Side-chain changes in a minibinder for FlgN

The target was the flagellar protein FlgN from Agromyces tardus. Its site stretched across several helices and a loop, mixing hydrophobic and charged side chains.

Target sequence: MLPGAPLDEHAIDLLREQLAALDRLRIGVLDELPALAPPDVIREWRSSAADRCSERIRELNADAHWIGEHLHDAALALRHRIDEVEAQLAERRAAAALAAASVATPPSEGWRWTTG

The starting binder, 70 residues in three helices: SLEEDLMKILDAADKFFENLEKAYKEIKELKEKANPKIKEKLEKILKVMEKLLNSGNQEEVKKIKEEIKQ

Computed backbone of the complex, before any changes:
Amino acid sequence: MLPGAPLDEHAIDLLREQLAALDRLRIGVLDELPALAPPDVIREWRSSAADRCSERIRELNADAHWIGEHLHDAALALRHRIDEVEAQLAERRAAAALAAASVATPPSEGWRWTTG
Amino acid sequence: SLEEDLMKILDAADKFFENLEKAYKEIKELKEKANPKIKEKLEKILKVMEKLLNSGNQEEVKKIKEEIKQ
């Protein structure tokens, strides 16, 4: 049995840093996609170079979309993990607040036991 | 001009590969810190990125750019 690592604000901060990095990387991969649009302009350039260019741009566009979608999927999974951790922390804080309220009424245990 | 427009597209492809190389290195670092579920997703992405970086398409873009300049 492994002791569980406690959930805290530092764990949430680390997960948020990872999410921000994923979002930044997704944006960077997709940054050039508008310029890699289907090659209407290449249609007027009739040569073997134009055919190869069109084919390469189409391949890059497809691969960029694939990568972007899967980076988005990973970011979604991480956002769900962040939501889970935040809910667990809120639950823990509510339990601590309830326990603290119970301690405010001290028990009178020292006086009640003389019979044994 | 047509040549200018074609070069813009090929320059964007060059920038895409630059961004892909940077992203590849950073995702490898994130993978090592990620939980198992996220790590698995990142591994799939890294395999596709690596395949693309090793495909020869980056060199083909350079070759086509030189042909257009002729």

All structures and effects on binding described here were computed, not measured.

1. With Leu42→Phe/Lys44→Arg, the binder was predicted to bind less avidly than the starting design. These second-helix residues had only grazed the target, Leu42 at target Leu22 and Ala74, and Lys44 at target Trp66. The variant could not be placed reliably, so contacts could not explain the loss.

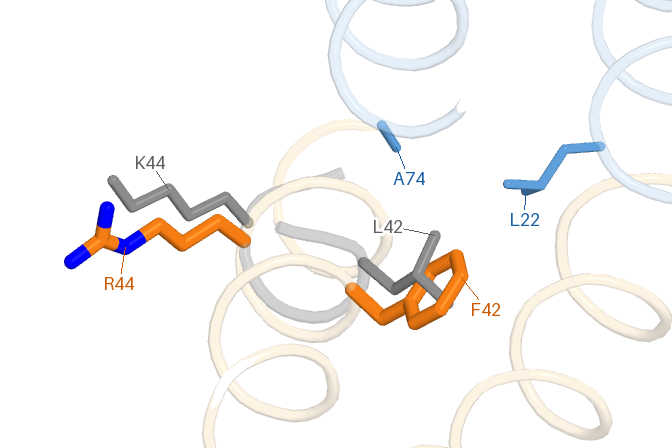
Leu42→Phe/Lys44→Arg overlaid on the earlier pose, with old side chains gray, new ones orange, and target Leu22 and Ala74 blue. Only one of the repeated predictions is pictured each time, with dashes for its possible hydrogen bonds; some don't hold up in repeat predictions, and the text doesn't count them.

2. Lys41→His/Val48→Ile made for a worse predicted binder. In the binder's second helix, Lys41 had formed a salt bridge with target Asp73, and Val48 had rested against target Trp66 and Ile67. Without a trustworthy pose, the cause remained unclear. The starting design stayed the running best.

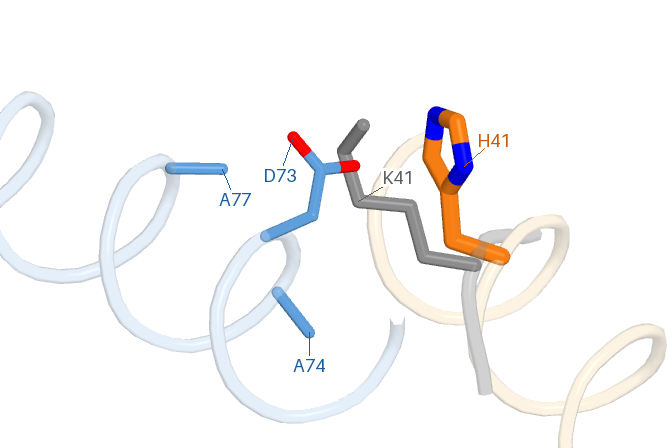
Lys41→His overlaid on the earlier pose, beside target Asp73, Ala74 and Ala77.

3. For Ala13→Leu/Ala23→Trp, predicted affinity improved greatly, giving a new running best. Both first-helix alanines had scarcely reached the target. Now Leu13 met target Ile57, while Trp23 covered target Leu25, Gly28, Val29 and Glu32. Glycine leaves room on a helix surface for a broad ring, which probably suited tryptophan, although neither change was tested alone.

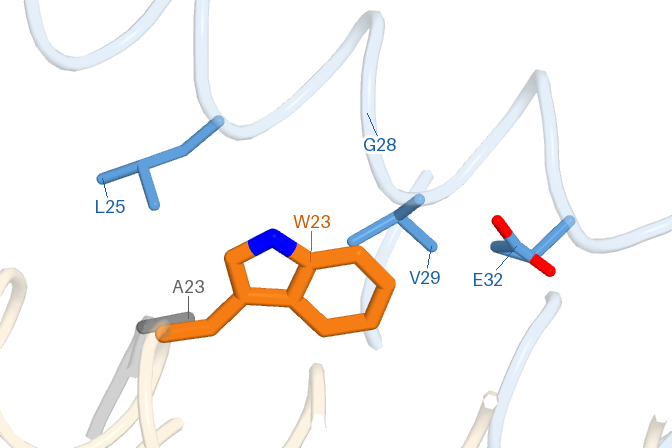
Ala23→Trp with target Leu25, Gly28, Val29 and Glu32.

4. With Leu2→Met/Lys37→Glu, the binder was expected to bind more avidly, and both changes were kept. Near the binder's amino terminus, Met2 retained leucine's contact with target Trp45 but lost target Val41. In the second helix, Glu37 brushed target Ala77, where lysine had lacked a steady partner. These small differences did not readily explain the gain.

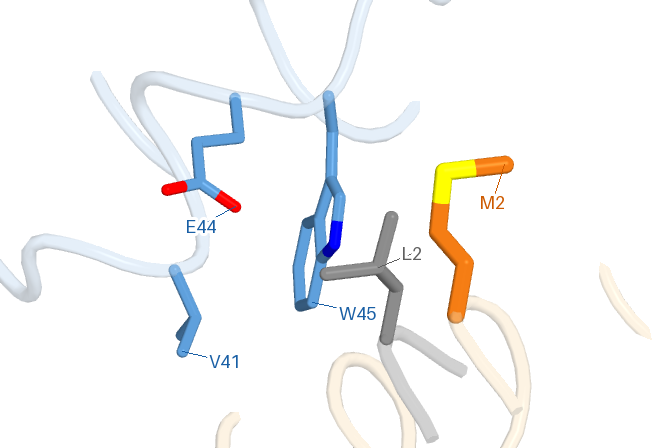
Leu2→Met with target Val41, Glu44 and Trp45.

5. Phe16→Leu/Leu42→Phe made for a far worse binder in the prediction and was dropped. First-helix Phe16 had nestled among target Leu36, Leu60 and Ala64, whereas leucine reached only target Glu32. Binder Phe42 settled against target Leu22. Vacating the hydrophobic patch plausibly cost more than that closer contact returned.

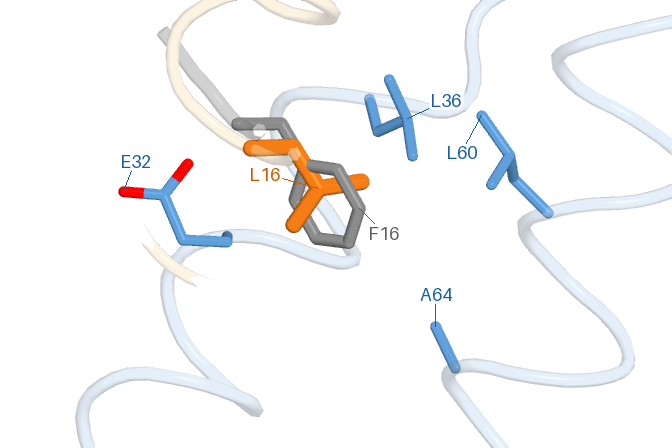
Phe16→Leu with target Glu32, Leu36, Leu60 and Ala64.

6. For Ile9→Phe/Lys41→His, computed affinity held about steady, and the running best stood. In the first helix, Phe9 gave up isoleucine's contact with target Trp45 but added target Leu36, Ala37 and Pro38, where the loop began. Binder His41 touched target Asp73 without lysine's salt bridge. A gain and a loss may have cancelled, or neither mattered much.

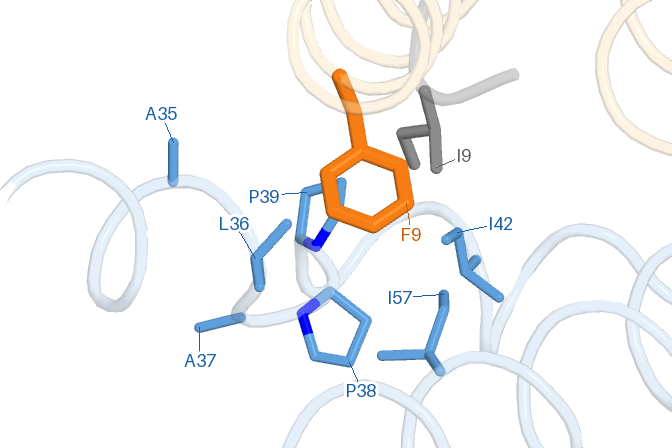
Ile9→Phe with target Leu36, Ala37, Pro38, Pro39, Ile42 and Ile57.

7. With Leu6→Ile/Ile9→Tyr, the binder was predicted to bind more avidly and became the running best. Tyr9 reached the same residues as phenylalanine had and also hydrogen-bonded to the backbone of target Leu36. Nearby, binder Ile6 kept target Trp45 while trading target Ala49 and Cys53 for Val41 and Ile42. The hydroxyl may have anchored the ring, though the isoleucine could also have contributed.

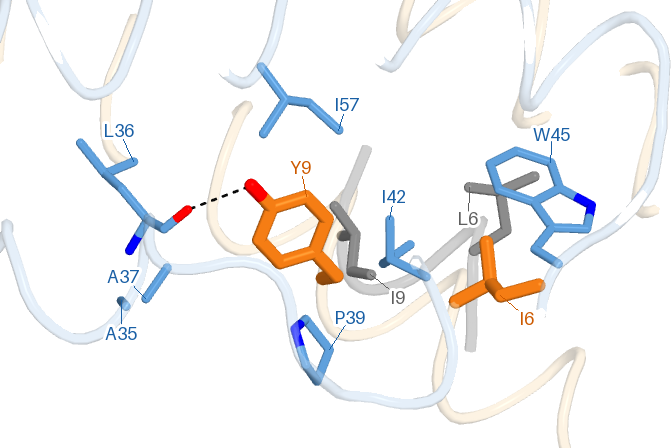
Leu6→Ile/Ile9→Tyr with target Leu36, Pro39, Ile42, Trp45 and Ile57.

8. Tyr9→Leu/Glu67→Asp made for a worse modelled binder and was discarded. Binder Leu9 kept only target Ile57, losing the loop contacts and the hydrogen bond. In the third helix, Asp67 lost glutamate's salt bridge to target Arg52, presumably because it was a carbon shorter. Either loss could have been responsible.

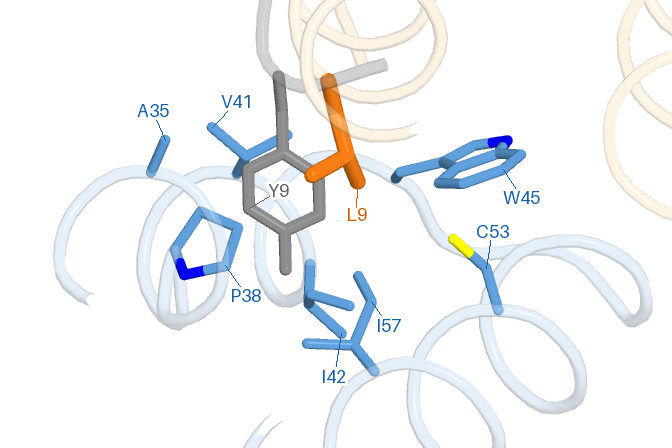
Tyr9→Leu with target Pro38, Val41, Ile42 and Ile57.

9. For Tyr9→Ile/Trp23→Lys, predicted affinity declined, so both aromatics stayed. Binder Ile9 touched target Val41 and Ile42 but had no hydroxyl to offer the backbone. Binder Lys23 retained target Leu25 and Gly28 while losing Val29 and Glu32. The narrower side chains probably covered these surfaces less well than rings did.

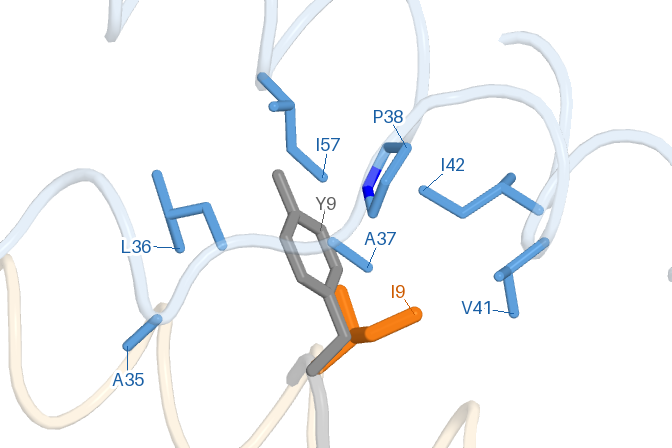
Tyr9→Ile with target Leu36, Val41, Ile42 and Ile57.

10. With Leu30→Phe/Ile64→Lys, the binder was expected to bind much as before, and neither change was kept. Late in the first helix, Phe30 added target Leu25 to leucine's partners, target Gln18, Ala21 and Leu22. Third-helix Lys64 lost isoleucine's contacts with target Trp45, Ala49 and Cys53. The pose also shifted, making the individual effects hard to read.

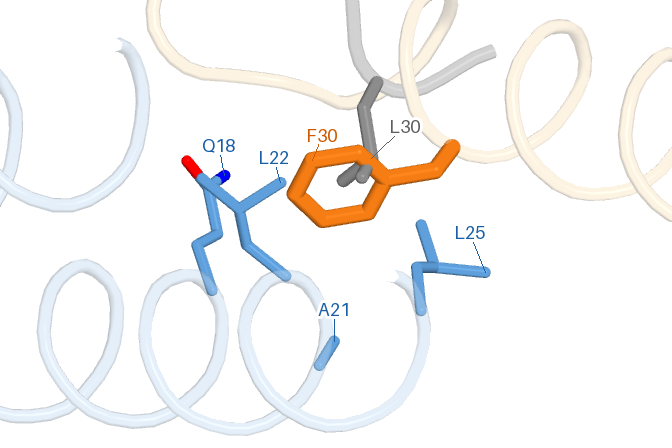
Leu30→Phe with target Gln18, Ala21, Leu22 and Leu25.

11. Lys63→Arg/Ile64→Ala made for an essentially unchanged binder in the prediction and was not adopted. Binder Arg63 leaned against target Arg52, still pairing like charges, while binder Ala64 retained only target Trp45. Together with the previous step, this suggested that the binder's Ile64 contributed little despite its contacts.

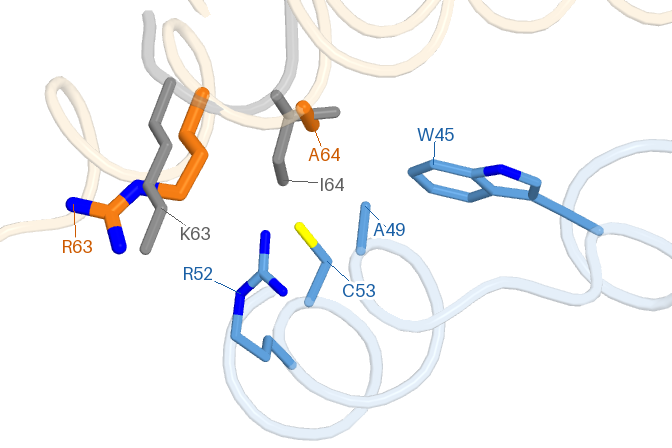
Lys63→Arg/Ile64→Ala with target Trp45, Ala49, Arg52 and Cys53.

12. For Leu30→Met/Ile68→Arg, computed affinity declined, and the running best stood. Binder Met30 exchanged target Gln18 for Leu25. Near the binder's end, Arg68 lay against target Trp45, which isoleucine had only skimmed. The contacts gave no clear explanation, though holding flexible side chains in place may have carried a cost.

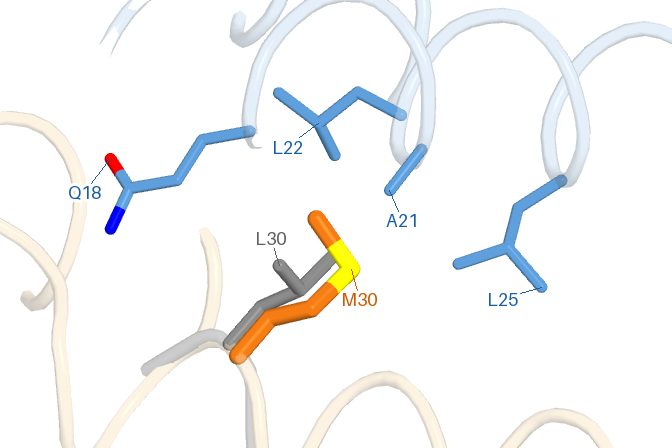
Leu30→Met with target Gln18, Ala21, Leu22 and Leu25.

13. With Glu26→Phe/Ile45→Asn, the binder was predicted to bind far less avidly and was set aside. First-helix Phe26 kept target Leu25 and added Ala21. Second-helix Ile45 had sat against target His70 and Leu71; asparagine lost the histidine and hydrogen-bonded to the backbone of target Ile67. That bond may not have repaid the cost of stripping water from an amide in hydrophobic surroundings.

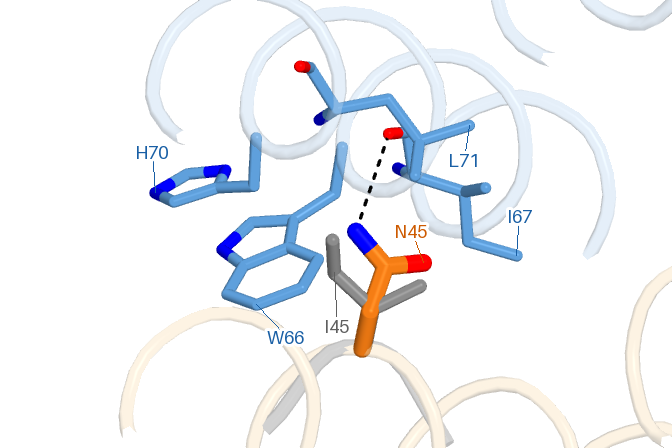
Ile45→Asn with target Trp66, Ile67, His70 and Leu71.

14. Phe17→His/Leu52→Phe made for a much worse predicted binder and was dropped. In the first helix, His17 lost phenylalanine's contact with target Leu60. In the second, Phe52 kept target Leu60 but lost Asp63. A more polar ring on one side and a bulkier residue on the other may have spoiled the fit around that leucine.

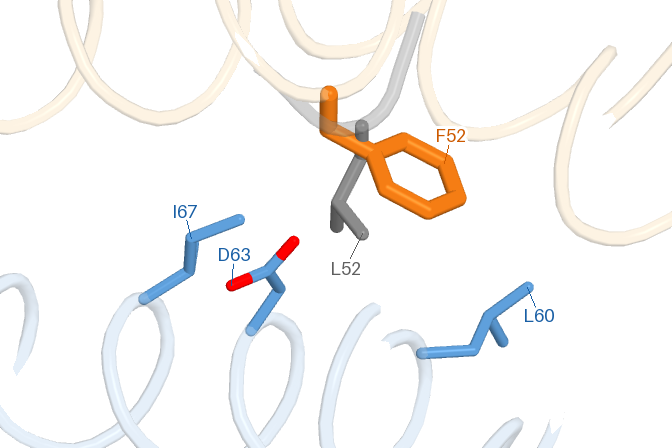
Leu52→Phe with target Leu60, Asp63 and Ile67.

15. For Glu60→Tyr/Glu67→Leu, modelled affinity declined, so both third-helix glutamates stayed. Each had formed a salt bridge with target Arg52. Binder Tyr60 instead hydrogen-bonded to the backbone of target Ala49 and Cys53, while binder Leu67 found no steady partner. The new bonds apparently did not make up for the lost charge pairing.

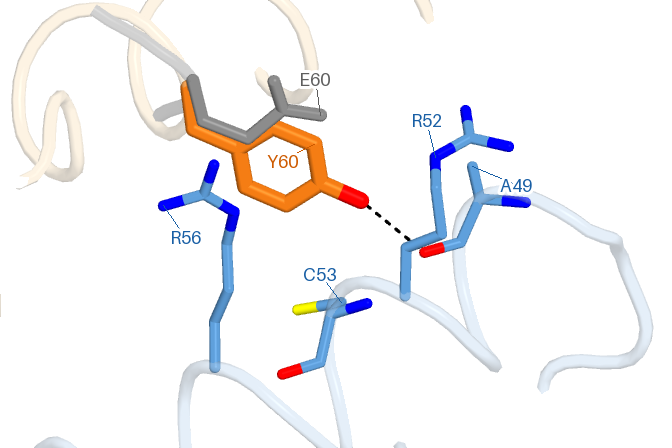
Glu60→Tyr with target Ala49, Arg52, Cys53 and Arg56.

16. With Ile45→Val/Leu52→Glu, the binder was expected to bind about as before, and the running best stood. Binder Val45 preserved the contacts with target His70 and Leu71 and added Ile67, consistent with a preference for nonpolar residues there. Binder Glu52 still touched target Leu60 but brought its charge near target Glu59 and Asp63. Any repulsion seemed small or offset.

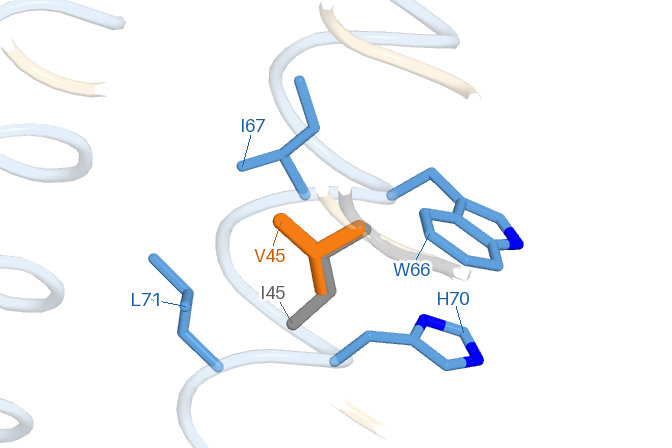
Ile45→Val with target Trp66, Ile67, His70 and Leu71.

17. Phe16→Tyr/Trp23→Gln made for a far worse predicted binder and was discarded. Binder Tyr16 hydrogen-bonded to the backbone of target Val29 but lost target Ala64. Binder Gln23 bonded to the backbone of target Gly28 but lost target Glu32. Added polar bonds seemed a poor exchange for the earlier hydrophobic fit, though the two effects could not be separated.

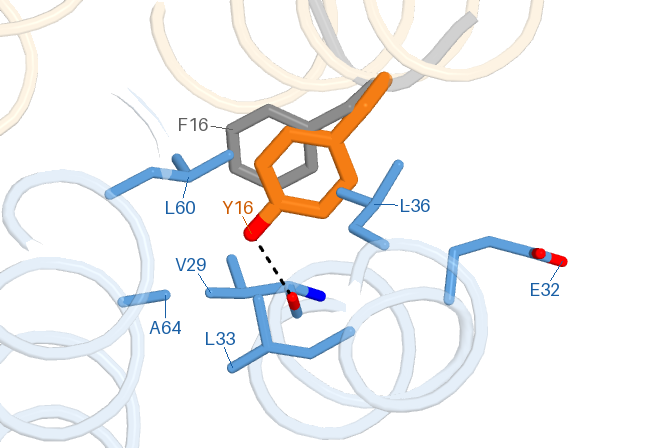
Phe16→Tyr with target Val29, Leu36, Leu60 and Ala64.

The overall best came from step 7. It carried Leu2→Met/Leu6→Ile/Ile9→Tyr/Ala13→Leu/Ala23→Trp/Lys37→Glu, had a confidently modelled interface, and was predicted to bind far better than the start.

Final sequence: SMEEDIMKYLDALDKFFENLEKWYKEIKELKEKANPEIKEKLEKILKVMEKLLNSGNQEEVKKIKEEIKQ

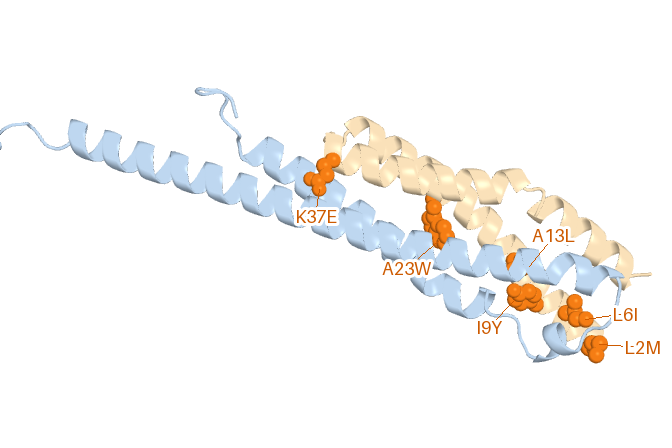
The final complex, with the target pale blue, the binder pale orange, and side chains differing from the start as orange spheres.

Because changes came in pairs, each position's role remained an inference. The predictions favored an aromatic face on the binder's first helix: tyrosine at 9 against the target's loop and Leu36 backbone, phenylalanines at 16 and 17 around target Leu60, and tryptophan at 23 over target Gly28. They also favored a branched hydrophobic residue at binder position 45, and glutamates at 60 and 67 facing target Arg52, while binder position 64 appeared tolerant. They argued against shrinking the aromatics, putting polar groups at binder positions 16, 17, 23 or 45, and trading hydrophobic fit or the Arg52 salt bridges for extra hydrogen bonds.